Interviewer: The target is a MerR family transcriptional regulator from Actinomycetota, possibly just one domain. The binder is an antibody Fv, numbered sequentially along each chain.

Target: MSSRRLGGTLEHQPQHLARPSSDQAVYGISVAAELLNVAPQTLRVYEARGLVEPSRTSGGTRRYSDDDLDRVRRIGELLAAGLNLAGVKLVLEMELETRRLRAELEEAHARLERERSSSTRSS

Starting antibody: VH: QVQLVQSGAEVKKPGASVKVSCKASGYTFTYFLMNWMRQAPGQGLEWMGWIITSTGIATYADKFQGRVTFTLDTSISTAYMELSRLRSDDTAVYYCARSSVAAIQLPFDKWGQGTLVTVSS VL: DVVMTQSPLSLPVTLGQPASISCRSSQSLLALDGNYLLHWYLQKPGQSPQLLIYLASNRAWGVPDRFSGSGSGTDFTLKISRVEAEDVGVYYCMQNIQPPITFGQGTKLEIK

In silico complex, binder last:
């Protein structure tokens, strides 16, 4: 019985080894396109426009991570909201910076809590 | 299995509102837009708009702007369409259908079963 | 708005004979990636529409190979090489190059 049917491309998952981290590039362009239910050329257009930057093997073959797949889905959401590609790029850059700043804030809060705990522990 | 199950048929008077639900199952709800179409008796298909399921941002066809509202309850994977100030020519079967958010170029691959809304005095 | 025009609107066909449905758009449906954003649906009596052909020429899963789509630019054709009784219904073309998404008027295929 075949598990591969029309509209089933989003369910393709390689489960042979321990799950790689979300930022680890494991998918070739054909598998990434199938998982996203897009044409491979769509991914090439997005790369050419600077919207997604997949890793490359030493032989030059594109490799996509789970984070890259999420970014492509995010591009689709922004296009559906009415942005052109320039607007999409700007929003993606702003979202990345916001995420970075939030992580830095969380680190600063954690450091302050450790300093409070260190003060009480020395007694 | 991917399914879209819509609420049951409604009979409404002119001037009233109707709210049709579309419950999704068998897939990641936020990976797909939800589209709404209608089909008057003996007539063709008409797109009413779509909603981005992860954000709740909707786009409405101009004909329906100001009378239709799309909403979501993502906790139960359900989309809603509410049409207000109903008139007799709003009598139609209303459909929900999903389309991939990653590939907005792809067509609607799953449709709900349809909800007949009859507007009569 | 992109206007989609189908012909014919009524298509009586003898079982086993070929059928052809034309769809014309008021503007090019060519996307930046080289695909034509033209799709075909069949609505059988009493049912929801079901996808037949996507991106002008690709058969959806489970669609028999007697169905084929072709065309480019603004002119598209759905062909059925040998019509069967289960093919009865209304055929719609649809564009999604830009909102509002629009459909053709429909072609009602009947067995005569």

Where is the site?

Designer: It spans the target's loop at Asn37 and Val38, the flanking helices, and a helical face from Arg73 to Ala81. All structures and binding outcomes here are computed, not measured.

Interviewer: Heavy-chain Tyr31, in CDR-H1, rests against target Arg73. Is binding impaired by Y31K?

Designer: Yes, it's predicted to be impaired. The mutant has no reliable pose, but lysine may be repelled by the arginine.

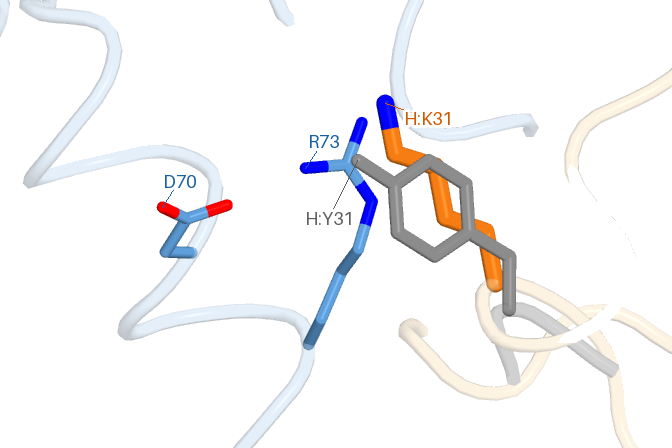
Heavy-chain Y31K beside target Asp70 and Arg73, with the old side chain gray, the new one orange and target residues blue. These views use one predicted model apiece and draw its polar contacts as dashes; the text goes by what most predictions agree on, which may be fewer bonds.

Interviewer: In CDR-H3, heavy-chain Val101 contacts target Gly76 and Glu77, while Gln105 grazes target Thr42. Does V101P/Q105G compromise binding?

Designer: Yes, according to the prediction. The contacts are uncertain, though proline and glycine could each change the loop's shape.

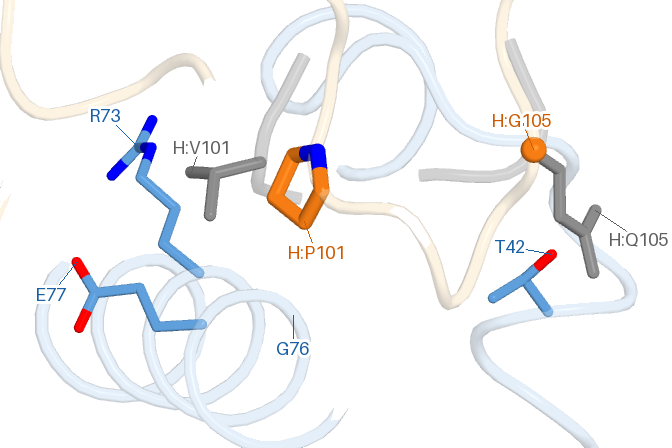
Heavy-chain V101P/Q105G, overlaid on the earlier pose near target Thr42, Gly76 and Glu77.

Interviewer: Heavy-chain Phe32 has no consistent target contact. Would F32V/Q105L, which also replaces that glutamine, make the binder better?

Designer: Probably not; it looks far worse, with no dependable pose. Either original residue might support its loop.

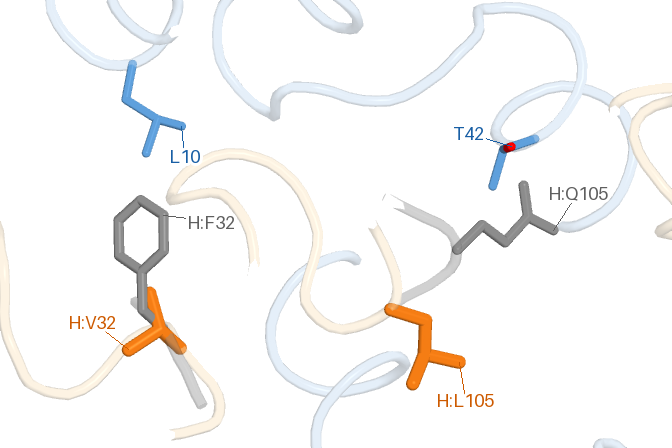
Heavy-chain F32V/Q105L, overlaid on the earlier pose near target Leu10 and Thr42.

Interviewer: Heavy-chain Ser100 brushes target Leu36 and Asn37. Light-chain Asp33, in CDR-L1, contacts target Gln41 and hydrogen-bonds to Thr42. Is binding impaired by S100V/D33E?

Designer: Yes, the predicted loss is large. The geometry is unresolved, but either bigger side chain might fit poorly.

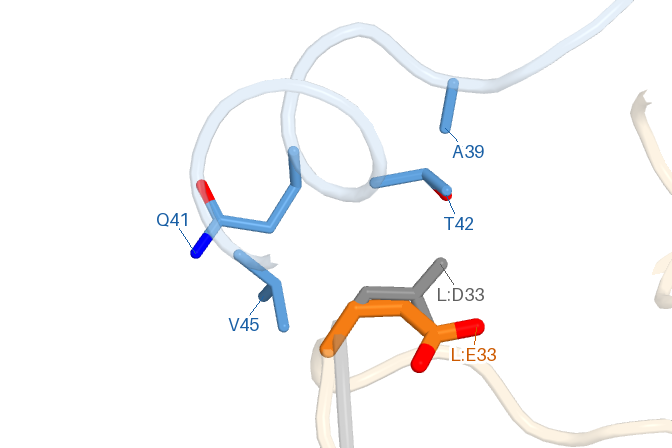
Light-chain D33E, overlaid on the earlier pose near target Gln41 and Thr42.

Interviewer: Heavy-chain Leu106 lies against target Asn37, and heavy-chain Val101 against the helix. Does V101L/L106I compromise binding?

Designer: Yes, it's expected to. No clear pose emerges; both replacements stay hydrophobic, so shape may be the problem.

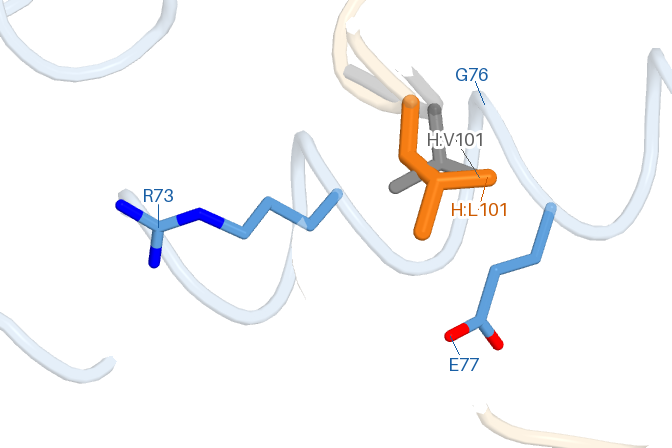
Heavy-chain V101L beside target Arg73, Gly76 and Glu77.

Interviewer: Heavy-chain Ala102 nestles against target Leu36 and Arg73; light-chain framework Tyr54 has no stable contact. Would A102L/Y54M improve the binder?

Designer: Probably not; it looks much worse. Leucine may overfill alanine's space, but the pose is uncertain and the framework replacement could contribute.

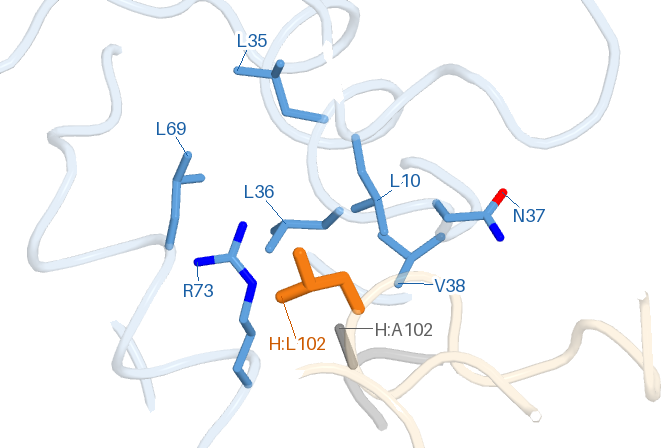
Heavy-chain A102L, overlaid on the earlier pose near target Leu36 and Arg73.

Interviewer: Back to the leucine against target Asn37. Is binding impaired by heavy-chain L106S?

Designer: Not at all; predicted binding is greatly enhanced, and this becomes the working design. Serine only skims target Asn37 and Val38, but heavy-chain Phe32 and Ser100 now pack against that asparagine, and the heavy-chain Ala102 backbone hydrogen-bonds to target Tyr46. Light-chain Asp33 loses its hydrogen bond. Removing bulk seems to let the neighbors settle closer.

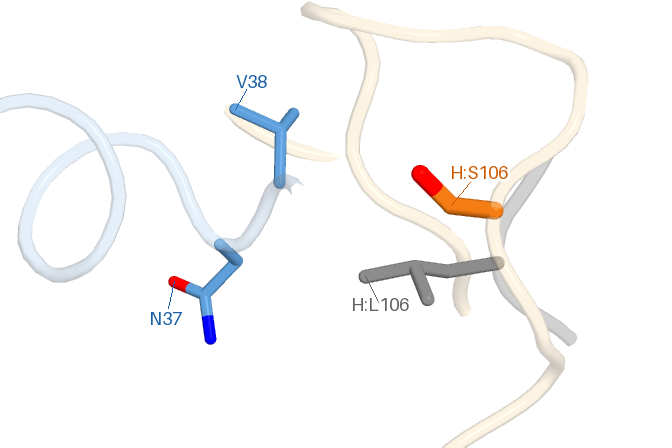
Heavy-chain L106S beside target Asn37 and Val38.

Interviewer: Heavy-chain Val101 now touches target Arg73 and Glu77, and light-chain Asp33 touches target Gln41 and Val45. Does V101Y/D33S compromise binding relative to the working design?

Designer: Yes, severely, in the prediction. Tyrosine adds target Gly76, serine keeps only Val45, and other contacts form, but heavy-chain Ala102 loses target Arg73. The ring may displace its neighbor, though neither replacement is isolated.

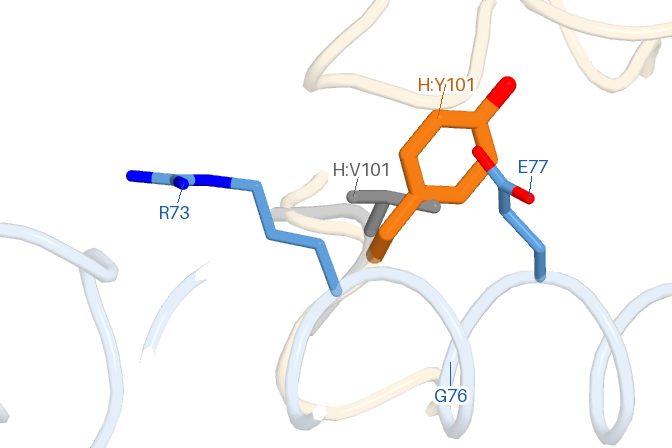
Heavy-chain V101Y beside target Arg73, Gly76 and Glu77.

Interviewer: Heavy-chain Ala103 sits on target Val38; light-chain Ile101, in CDR-L3, makes no lasting contact. Would A103G/I101L make the binder better?

Designer: Probably not; it looks unchanged and isn't kept. Glycine largely gives up target Val38, but new contacts nearby, including heavy-chain Ala102 with target Val72, may compensate.

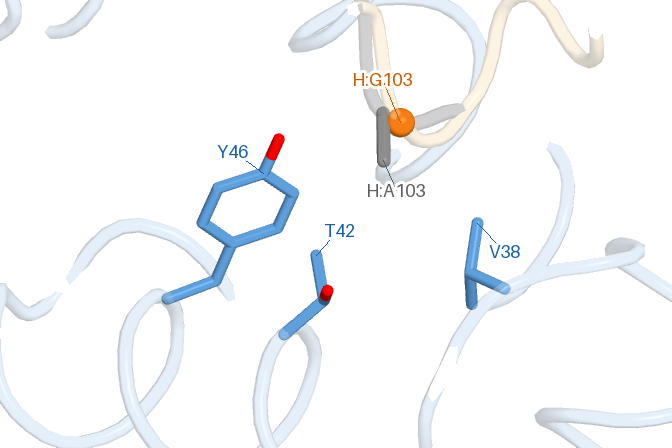
Heavy-chain A103G beside target Val38, Thr42 and Tyr46.

Interviewer: Heavy-chain Tyr31 and Phe32 lean on target Arg73 and Asn37, respectively. Is binding impaired by Y31H/F32Y?

Designer: No, it's predicted to be enhanced, and both carry forward. Histidine retains the arginine contact. Tyrosine still packs against target Asn37 and now hydrogen-bonds to it, as does heavy-chain Asp109. Satisfying that amide plausibly helps, though histidine may share the credit.

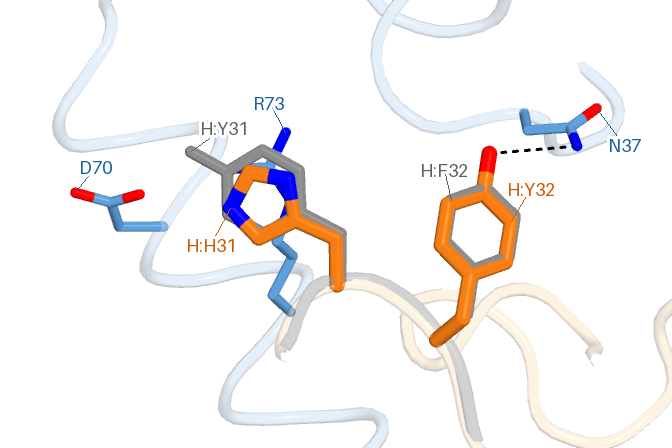
Heavy-chain Y31H/F32Y beside target Asn37, Asp70 and Arg73.

Interviewer: Does heavy-chain Y32D, replacing that tyrosine on target Asn37, compromise binding?

Designer: Yes, computed binding weakens. Aspartate makes no steady contact, probably because it lacks the ring's reach and packing surface.

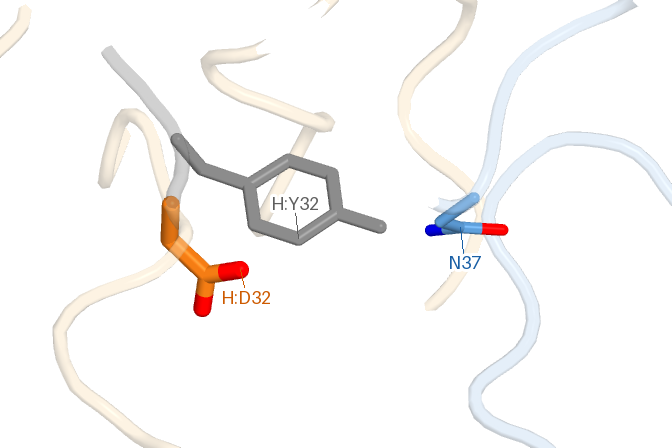
Heavy-chain Y32D beside target Asn37.

Interviewer: Heavy-chain Ser100 hydrogen-bonds to the target Leu36 backbone and touches Asn37. Heavy-chain Ile104 covers target Gly76, Leu79 and Ala80. Would S100R/I104L help?

Designer: Probably not; it looks far worse. Arginine bonds to the target Asn37 backbone instead, and leucine hardly reaches Leu79. The hydrogen bonds from heavy-chain Ala102 and Asp109 disappear, suggesting a poorly seated loop.

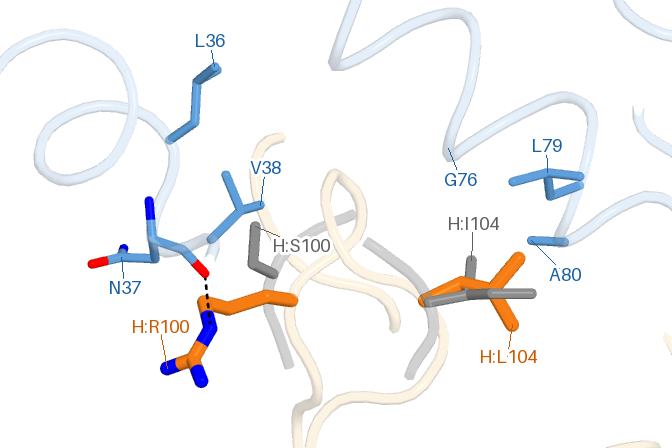
Heavy-chain S100R/I104L beside target Leu36, Asn37, Leu79 and Ala80.

Interviewer: Is binding impaired by heavy-chain A103N, at the alanine on target Val38?

Designer: No, it's predicted to be preserved, and alanine stays. Asparagine holds target Val38 and adds packing and a hydrogen bond with Thr42. Heavy-chain Ile104 loses target Gly76, perhaps offsetting that.

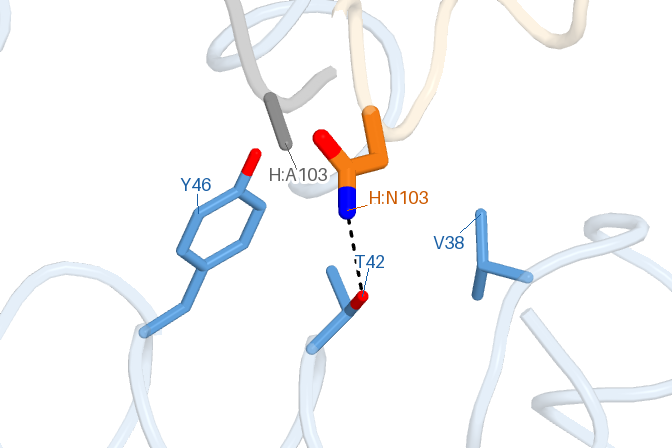
Heavy-chain A103N beside target Val38, Thr42 and Tyr46.

Interviewer: Take heavy-chain Ser100 and Ile104 again, by the target's loop and helix. Does S100L/I104L compromise binding?

Designer: Yes, the modelled loss is large. The first leucine touches target Asn37, the second Leu79 and Ala80, but the pose shifts and the hydrogen bonds from heavy-chain positions 100, 102 and 109 are lost. Crowding at 100 is plausible, although both mutants also share I104L.

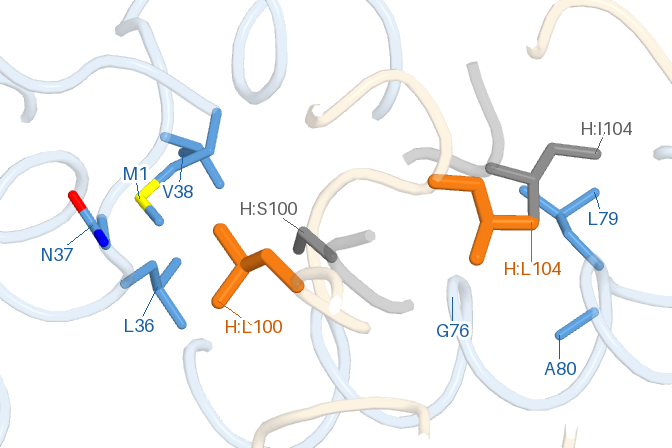
Heavy-chain S100L/I104L beside target Leu36, Asn37, Leu79 and Ala80.

Interviewer: Light-chain Asp33 contacts target Gln41 and Val45, while light-chain Leu37 has no regular target partner. Would D33T/L37A make the binder better?

Designer: Probably, yes, and both join the working design. Threonine rests on target Thr42, alanine has no steady contact, and heavy-chain Ile104 loses target Gly76. A neutral, branched side chain may suit this edge, but the contacts don't clearly explain the gain.

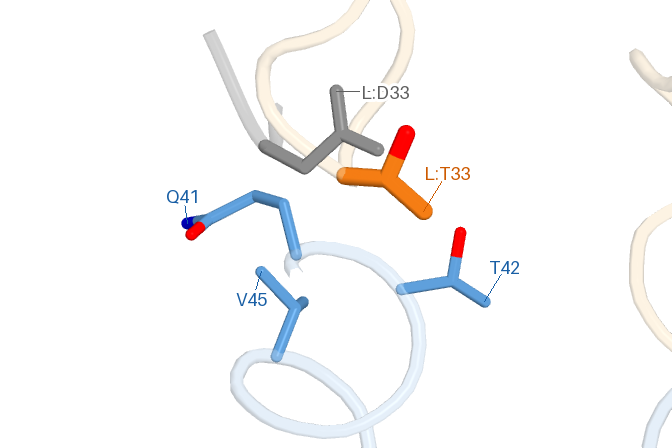
Light-chain D33T beside target Gln41, Thr42 and Val45.

Interviewer: Heavy-chain Thr55, in CDR-H2, grazes target Arg74 and Glu77; light-chain Asn35 grazes target Ala39, Gln41 and Thr42. Is binding impaired by T55Y/N35M?

Designer: No, predicted binding is preserved, though neither is kept. Tyrosine packs against target Glu77, and methionine against Ala39 and Gln41. These contacts may be too peripheral to matter.

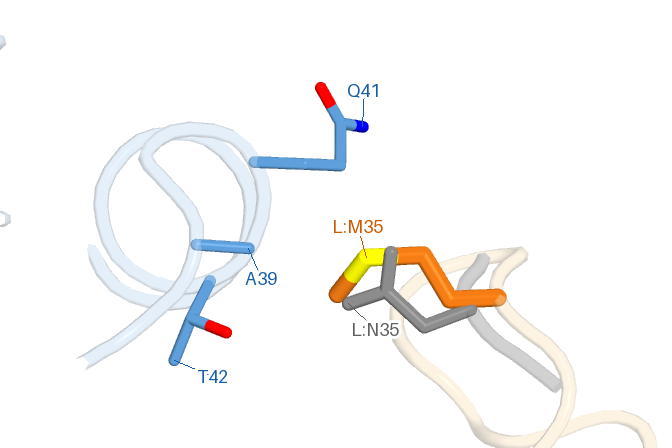
Light-chain N35M beside target Ala39, Gln41 and Thr42.

Interviewer: Light-chain Leu32 touches target Leu85. Does L32W/N35E, which also replaces that grazing asparagine, compromise binding?

Designer: No, it's expected to match the working design, which stands. Tryptophan spreads over target Val45, Tyr46, Arg49, Leu51, Leu79 and Leu85. Glutamate hydrogen-bonds to target Thr42, which light-chain Thr33 releases. The added contacts don't explain the unchanged result.

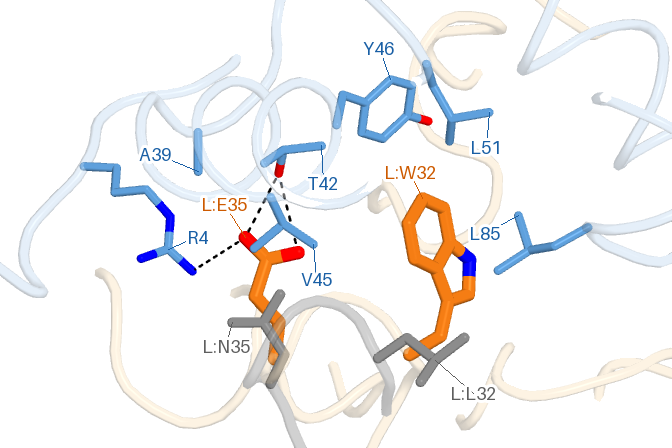
Light-chain L32W/N35E beside target Thr42, Val45, Tyr46 and Leu85.

Interviewer: Which design is best overall?

Designer: The one with heavy-chain Y31H/F32Y/L106S and light-chain D33T/L37A. It has a confidently modelled interface and is predicted to bind far better than the start.

Its sequence: VH: QVQLVQSGAEVKKPGASVKVSCKASGYTFTHYLMNWMRQAPGQGLEWMGWIITSTGIATYADKFQGRVTFTLDTSISTAYMELSRLRSDDTAVYYCARSSVAAIQSPFDKWGQGTLVTVSS VL: DVVMTQSPLSLPVTLGQPASISCRSSQSLLALTGNYALHWYLQKPGQSPQLLIYLASNRAWGVPDRFSGSGSGTDFTLKISRVEAEDVGVYYCMQNIQPPITFGQGTKLEIK

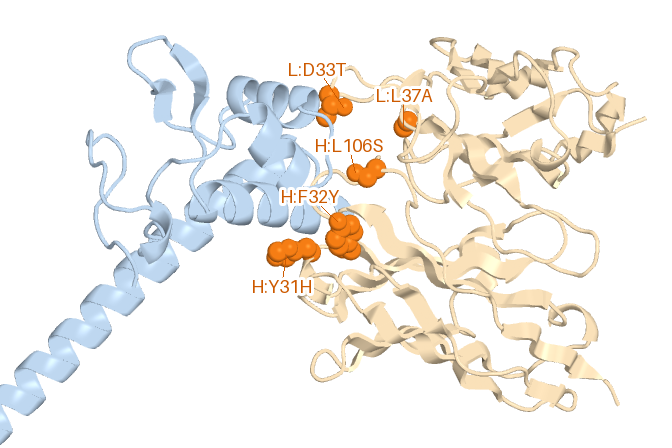
The final complex, with the target pale blue, the binder pale orange and side chains that differ from the start as orange spheres.

Interviewer: What does this target want from a binder?

Designer: The predictions favor a close, polar fit around target Asn37: a small serine at heavy-chain 106, a tyrosine at 32 that both packs and hydrogen-bonds, and further hydrogen bonds from heavy-chain Ser100 and Asp109.

Along the helix, they favor compact hydrophobic residues at heavy-chain 101, 102 and 104, with the Ala102 backbone bonded to target Tyr46 and a ring at heavy-chain 31 against target Arg73. Heavy-chain Leu33, Trp50, Ile52 and Ser54, never varied, hold the patch formed by target Glu77, Ala80 and Ala81. Light-chain Leu32 and Thr33 cover target Leu85 and Thr42.

They disfavor lysine at heavy-chain 31, aspartate at 32 and leucine at 106. Extra bulk at heavy-chain 100 to 102 also looks risky, although that evidence comes only from paired replacements. Heavy-chain 55 and 103 and light-chain 32 and 35 tolerate change, but added contacts there bring no predicted gain.